The surface this nanobody covered was built around a helix with exposed aromatic and aliphatic side chains, bordered by strands and loops. It belonged to the UPF0102 protein COC03_04570 from Alphaproteobacteria. Every structure and binding outcome described here was computed, and none was measured.

The target had this sequence: MNKATRRQTRKQTRKQAEQRGRRAETFAAWFLRLKGYRILEIRQKTPHGEIDLIAMKGNILAIVEVKRRPTLALAQEALHNADLSRIEEAAYHYQAKHTKWDNKTIRFDAVFAAKGLRIKHVKDAWRGY

The nanobody began as this: EVQLVESGGGLVQPGGSLTLSCAASGFTFSNYIMAWYRQAPGKKRELVAGVLPGGPAFYMDSVKGRFTISRDNAKNSVYLQMNSLRAEDTAVYYCAALHLANPRPIPDYWGQGTLVTVSS

Modelled complex:
Amino acid sequence: MNKATRRQTRKQTRKQAEQRGRRAETFAAWFLRLKGYRILEIRQKTPHGEIDLIAMKGNILAIVEVKRRPTLALAQEALHNADLSRIEEAAYHYQAKHTKWDNKTIRFDAVFAAKGLRIKHVKDAWRGY
Amino acid sequence: EVQLVESGGGLVQPGGSLTLSCAASGFTFSNYIMAWYRQAPGKKRELVAGVLPGGPAFYMDSVKGRFTISRDNAKNSVYLQMNSLRAEDTAVYYCAALHLANPRPIPDYWGQGTLVTVSS
């Protein structure tokens, strides 16, 4: 296999990975809707970075990190390397800018997505860290 | 007039199998996520599985590997194949439809339900 063919394969693989990432956030949003969450924001920008999903159910304002990997175990491992301080700062900034949510309790959740349409929502995903 | 009509419920022994069907009418089927929910006595109604028009399906952990949701867009129908049934699967099963564009978390339409009883 020559160099041009390898480069073409790598470019196609990268494009597919980018598409799967965007589809994972969309699937996560629809999965949460099925579980009774109202989706407020997708890919919300803040001065502290981007929040993947913001959703609401009852008194909970869920700040959701979406991790997509070939397996659920790999997706869960990827969360352990996430910068929780950045995510917390972004979440509190968002709440301060949207005063109608002042009385909601922020919860930091994860959605793990894997090959074969496997998806798992974990509430309070950084609990005990 | 929107209708979701479930069928296929009944009495089955543990380890048995059952297929639920839901016939939909009165709306553009391809614009909706279709889902099955269930409600056991004394418990809240809970999601079981859902399927998008294009085919991706979602399962709750309690049924993953045992249940399969599918849809036939030509027949405006959704199915739930339930295998390896357990006593805790006993519930009224509801077909539900959620519009893809609607941000609300509550299904737009519900069926009347079909009873599944898993008992020895």
């Amino acid at each position: 296999m020559n160099k041009a063919t390898r480069r073409q394969t790598r470019k196609q693989t990268r494009k597919q990975a980018e598409q799967r990432g965007r589809r994972a956030e969309t699937f996560a949003a629809w999965f949460l809707r099925l579980k009774g969450y109202r989706i407020l924001e997708i890919r919300q920008k803040t001065p502290h970075g981007e929040i993947d999903l913001i959703a609401m159910k009852g008194n909970i304002l869920a700040i959701v990190e979406v991790k997509r990997r070939p397996t659920l175990a790999l997706a869960q491992e990827a969360l352990h390397n996430a910068d929780l301080s950045r995510i917390e700062e972004a979440a509190y900034h968002y709440q301060a800018k949207h005063t109608k949510w002042d009385n909601k309790t922020i919860r930091f959740d994860a959605v793990f997505a894997a090959k074969g349409l496997r998806i798992k929502h974990v509430k309070d995903a950084w609990r005990g860290y | 007039e929107v209708q979701l009509v479930e069928s296929g419920g009944g009495l089955v022994q543990p380890g048995g199998s059952l297929t639920l069907s839901c016939a939909a009418s009165g709306f553009t089927f391809s614009n909706y996520i279709m889902a099955w929910y269930r409600q056991a006595p004394g418990k809240k109604r809970e999601l079981v599985a859902g399927v998008l028009p294009g085919g991706p399906a979602f399962y709750m952990d309690s049924v993953k590997g045992r249940f399969t949701i599918s849809r036939d867009n030509a027949k405006n129908s959704v199915y739930l194949q339930m295998n390896s049934l357990r006593a805790e699967d006993t519930a009224v099963y509801y077909c539900a439809a959620l519009h893809l564009a609607n941000p609300r978390p509550i299904p737009d339409y519900w069926g009347q339900g079909t009873l599944v009883t898993v008992s020895s």

Numbering runs sequentially along each chain, with no antibody scheme. At the start, the binder's I33 in CDR1 and L52 and F58 in CDR2 covered the target's helical F27, W30, F31 and L34, helped by the framework. CDR3 offered backbone hydrogen bonds to target R33.

Let's begin in CDR2 with F58M, which replaced a ring lying against target F27, F31, L34 and I119. Predicted binding was essentially unchanged, and the starting design stayed. Methionine reached only F31 and L34, which apparently sufficed in this setting.

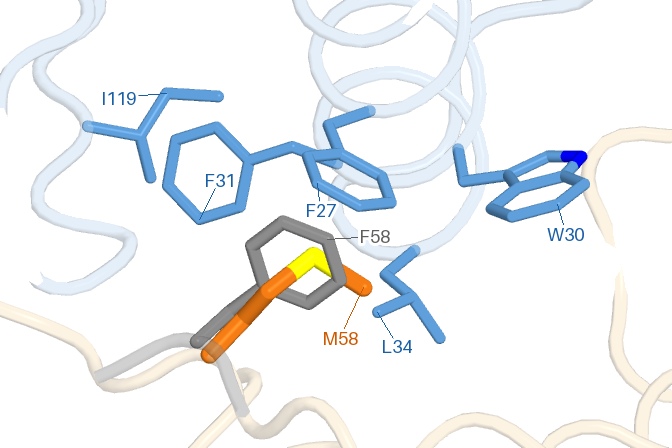
Binder F58M is shown with the old side chain in gray, the new one in orange, and target F27, W30, F31, L34 and I119 in blue. The close-ups each come from a single predicted structure, whose polar contacts are dashed; the text counts only contacts that most of the models share.

F58Y added a hydroxyl to that same ring. Predicted affinity again held about level, so phenylalanine remained. Tyrosine met target F31 and K35. Elsewhere, binder P53 and P103 gained contacts while framework Y37 and K64 lost hydrogen bonds, so gains and losses may have cancelled.

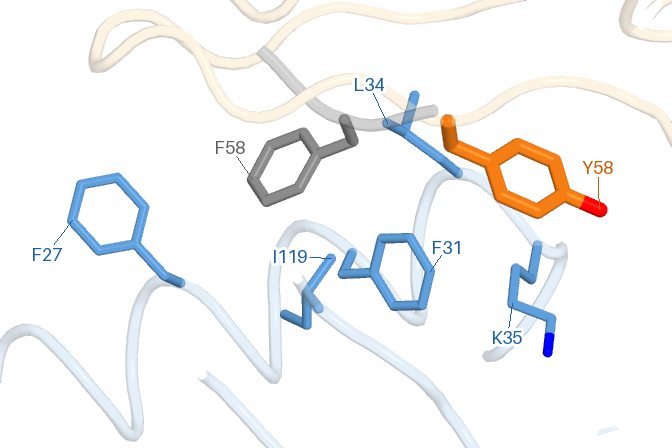
Binder F58Y is shown with target F27, F31, L34, K35 and I119.

Next door, A57L enlarged an alanine that only grazed target L117. The variant was predicted to bind about as well as the start and was set aside. Leucine did settle against L117, but that extra hydrophobic contact seemed to add little.

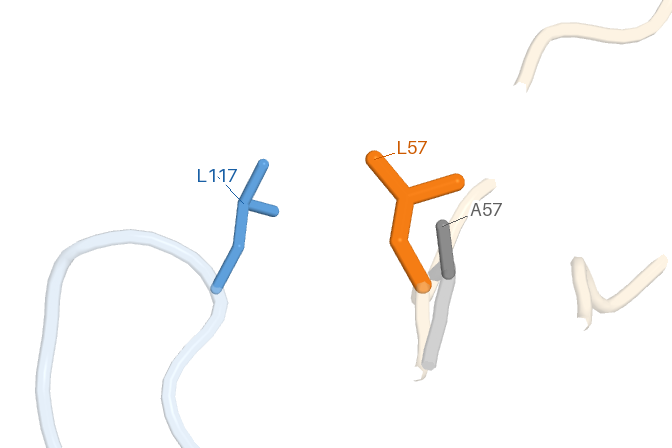
Binder A57L appears beside target L117.

P56S exchanged a CDR2 proline, resting on target F27 and L117, for a small polar residue. Predicted binding was improved, making this the best design so far. Serine kept only the L117 contact, but binder F58 now reached L117 too, and the backbone of binder L100 hydrogen-bonded to target W30. Binder I33 lost touch with L34, and K64 with I119. Perhaps releasing proline's constraint let the loop sit more comfortably.

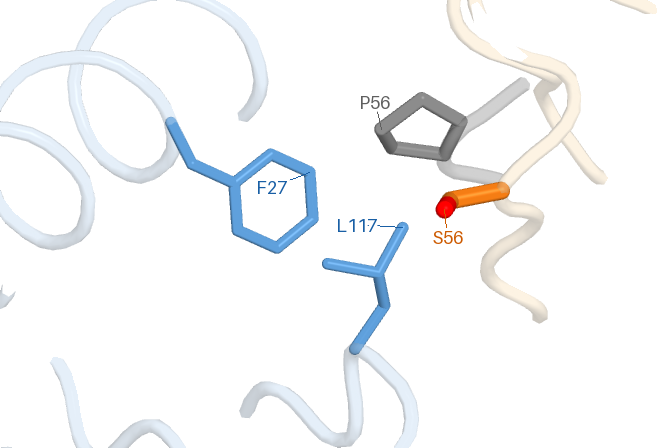
Binder P56S appears with target F27 and L117.

With serine carried forward, the next variant combined S56M, at that L117 contact, with R104F in CDR3, where the backbone bonded to target R33. Predicted affinity was far lower. Methionine touched F27 and L117, and phenylalanine kept the R33 bond while meeting target R38, although binder F58 lost L117. Added bulk may have disturbed the fit, but we cannot assign the loss to either mutation alone.

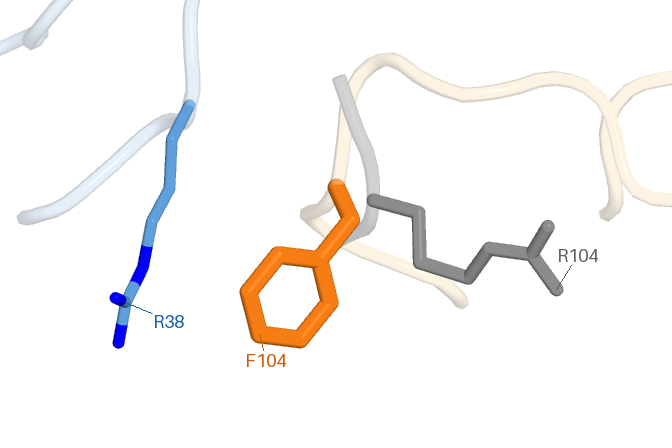
Binder R104F is drawn with target R38.

H99Y changed another CDR3 residue whose backbone bonded to target R33. This mutation was predicted to destabilize the complex severely. The variant could not be placed reliably on the target, so it is only a guess that the larger ring upset the loop's shape.

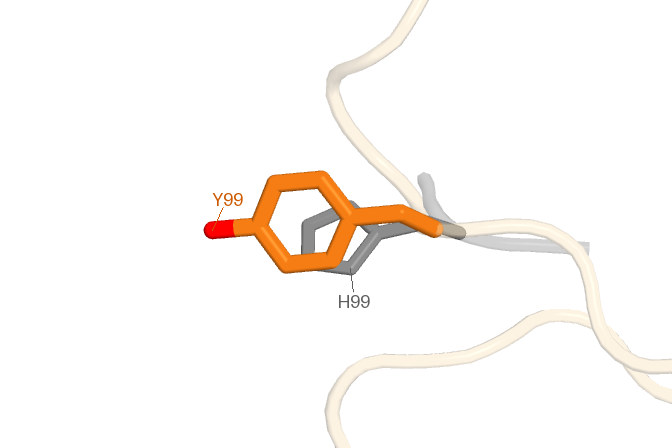
Binder H99Y is shown with no target residue near enough to draw.

Then F58M returned, this time alongside S56, where the ring contacted target F27, F31, L34 and L117. The variant was predicted to bind far worse than the best design so far. Methionine retained the helix contacts but missed L117, and binder L100 lost its bond to W30. A mutation tolerated earlier had become costly, suggesting that the arrangement with serine depended more on the ring.

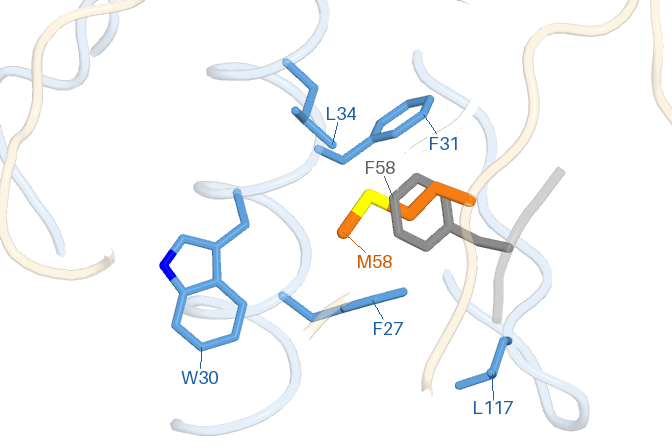
Binder F58M is drawn among target F27, W30, F31, L34 and L117.

In CDR1, A35I put a branched side chain where alanine had just brushed target L34. Predicted binding was sharply reduced. No dependable model of the complex emerged, but there may simply have been too little room for isoleucine.

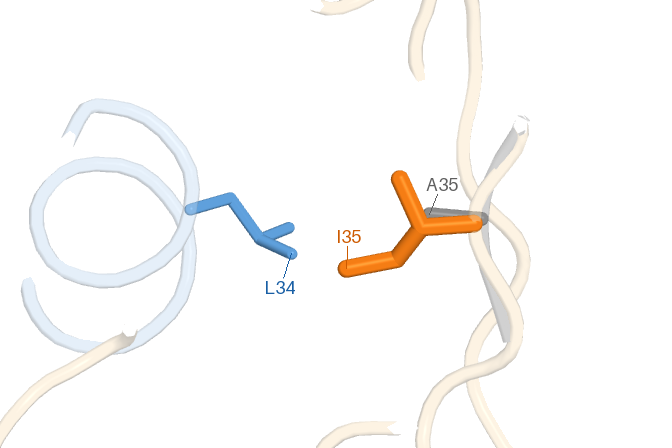
The A35I variant is laid onto the earlier design's pose beside target L34.

Back in CDR2, A57V altered an alanine at the fringe of target G116 and L117. Predicted affinity was much lower, and the binding geometry was uncertain. Size alone is a poor explanation, since leucine had been tolerated. Valine's branching near the backbone could have mattered, as could having serine next door.

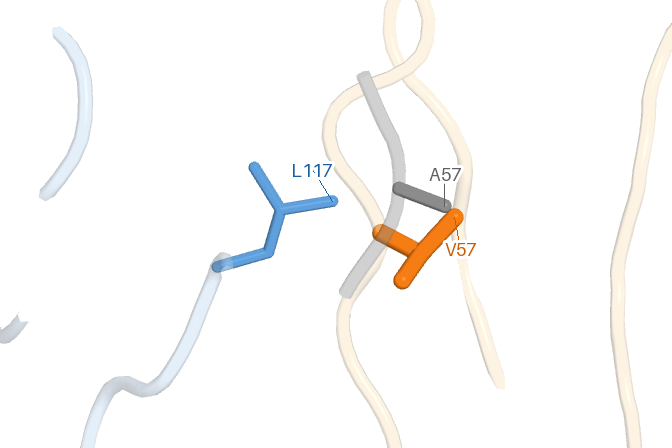
Binder A57V is shown next to target L117.

N102T replaced a CDR3 asparagine that bonded to target R33 through its backbone. The mutation was expected to reduce affinity. Threonine preserved the bond, while the binder's F58 lost contact with L117. The local contacts did not explain the result, though branching may have strained the loop.

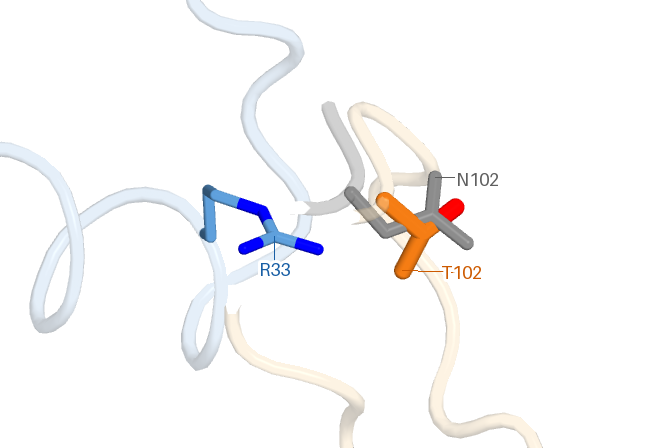
Binder N102T is shown with target R33.

L98R brought a positive charge to a CDR3 position where leucine lay against target R33 and L34. This variant was predicted to bind far worse, and its placement was unreliable. Arginine would plausibly be unwelcome beside both a hydrophobic leucine and another positive charge.

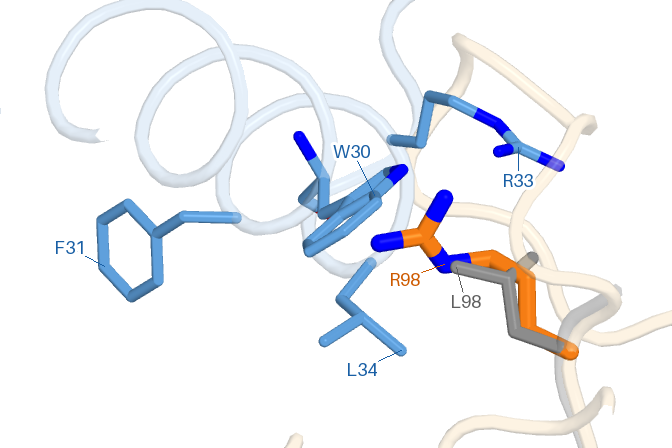
The L98R variant is overlaid on the earlier design's pose with target W30, F31, R33 and L34.

F58I swapped the ring spanning target F27, F31, L34 and L117 for a shorter, branched side chain. Predicted binding was greatly reduced, leaving no trustworthy contacts to inspect. Together with methionine on the same background, this suggested that the position needed a broad, flat shape as well as hydrophobicity.

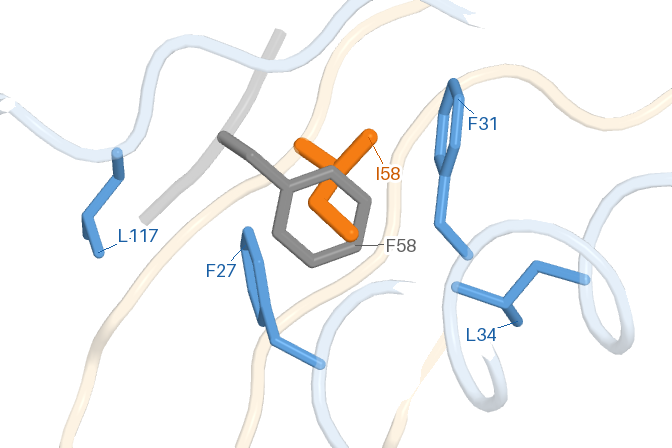
Binder F58I appears among target F27, F31, L34 and L117.

The best design so far still carried only P56S when N102G and R104G removed two CDR3 side chains, both at positions whose backbones bonded to target R33. Predicted affinity was higher, and both mutations were carried forward. Those bonds survived, binder A101 joined in at R33, and binder P103 met target I39 through both packing and a backbone hydrogen bond. Glycine's flexibility may have helped, as may losing a positive charge near a basic surface, but the two mutations were not separated.

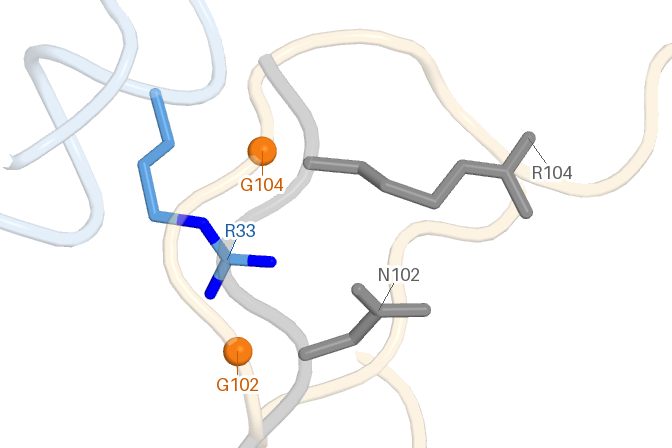
Binder N102G and R104G are drawn with target R33.

On that background, I33R replaced the CDR1 isoleucine touching target W30 and L34. It was predicted to destabilize the complex greatly. The model gave no clear placement, but burying a charge against that hydrophobic patch was a likely problem.

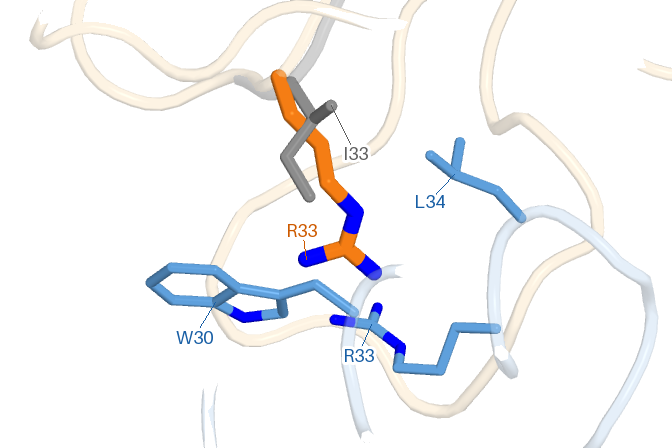
The I33R variant is superimposed on the earlier design's pose with target W30, R33 and L34.

G102A added a methyl group to one of the CDR3 glycines bonded to target R33. The variant was predicted to bind worse, so glycine stayed. Alanine kept its own bond, but binder A101 lost its bond to R33, and P103 no longer nestled against target I39. As with threonine earlier, the side chain may have restricted a turn that glycine made most easily.

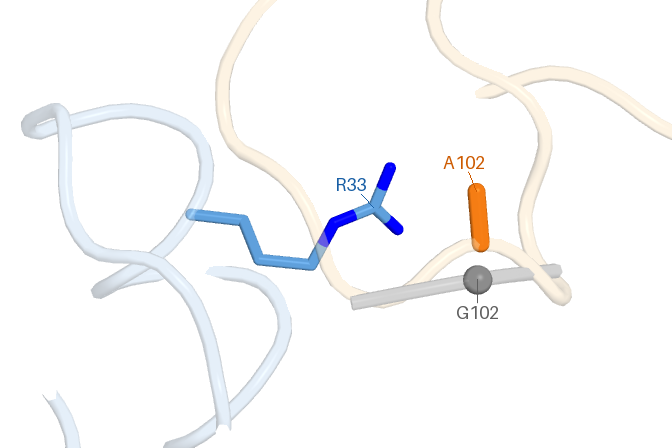
Binder G102A appears beside target R33.

Farther along CDR3, I106G removed an isoleucine that had no consistent contact with the target. Predicted binding was greatly improved, and the mutation was kept. The glycine formed a backbone-to-backbone hydrogen bond with target R33, and binder L98 gained contact with W30. Shedding the bulky side chain probably let the main chain approach more closely.

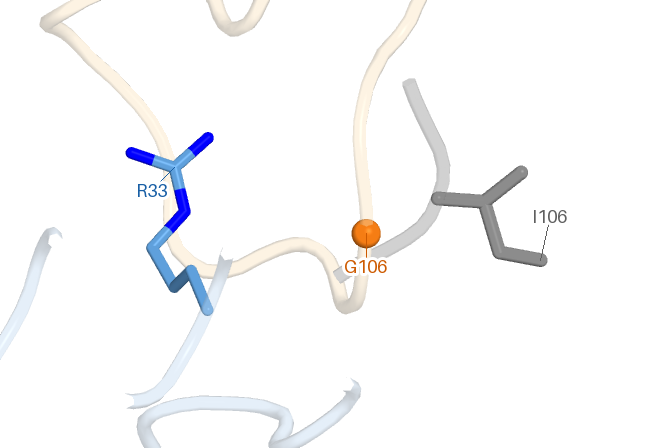
Binder I106G is shown with target R33.

That variant was the best overall. It carried P56S, N102G, R104G and I106G, had a confidently modelled interface, and was predicted to bind far better than the start.

Its sequence was: EVQLVESGGGLVQPGGSLTLSCAASGFTFSNYIMAWYRQAPGKKRELVAGVLPGGSAFYMDSVKGRFTISRDNAKNSVYLQMNSLRAEDTAVYYCAALHLAGPGPGPDYWGQGTLVTVSS

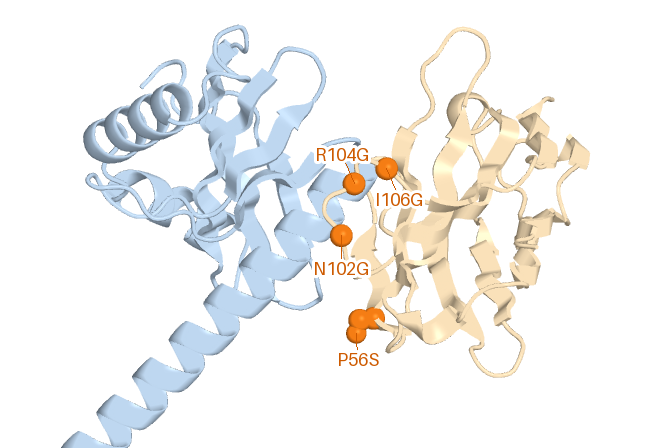
The whole final complex shows the target in pale blue and the binder in pale orange, with side chains that differ from the start as orange spheres.

So what did this target want from a binder? The predictions favored a hydrophobic cover for its helix, with binder I33 on W30, L98 on W30, R33 and L34, and the ring of F58 across F27, F31, L34 and nearby L117. Beside L117, they preferred serine to proline at binder position 56. They also favored a CDR3 that engaged target R33 through its backbone, with glycines at 102, 104 and 106, while binder P103 and P105 covered the target stretch from G36 to I39.

The predictions argued against arginine at binder positions 33 and 98, branched replacements for A35 and, with S56 present, valine at 57 or losing the ring at 58. They also disfavored tyrosine at 99, threonine or alanine at 102, and methionine at 56 paired with phenylalanine at 104. Overall, they favored nonpolar side chains over the helix and a CDR3 backbone free to close around R33.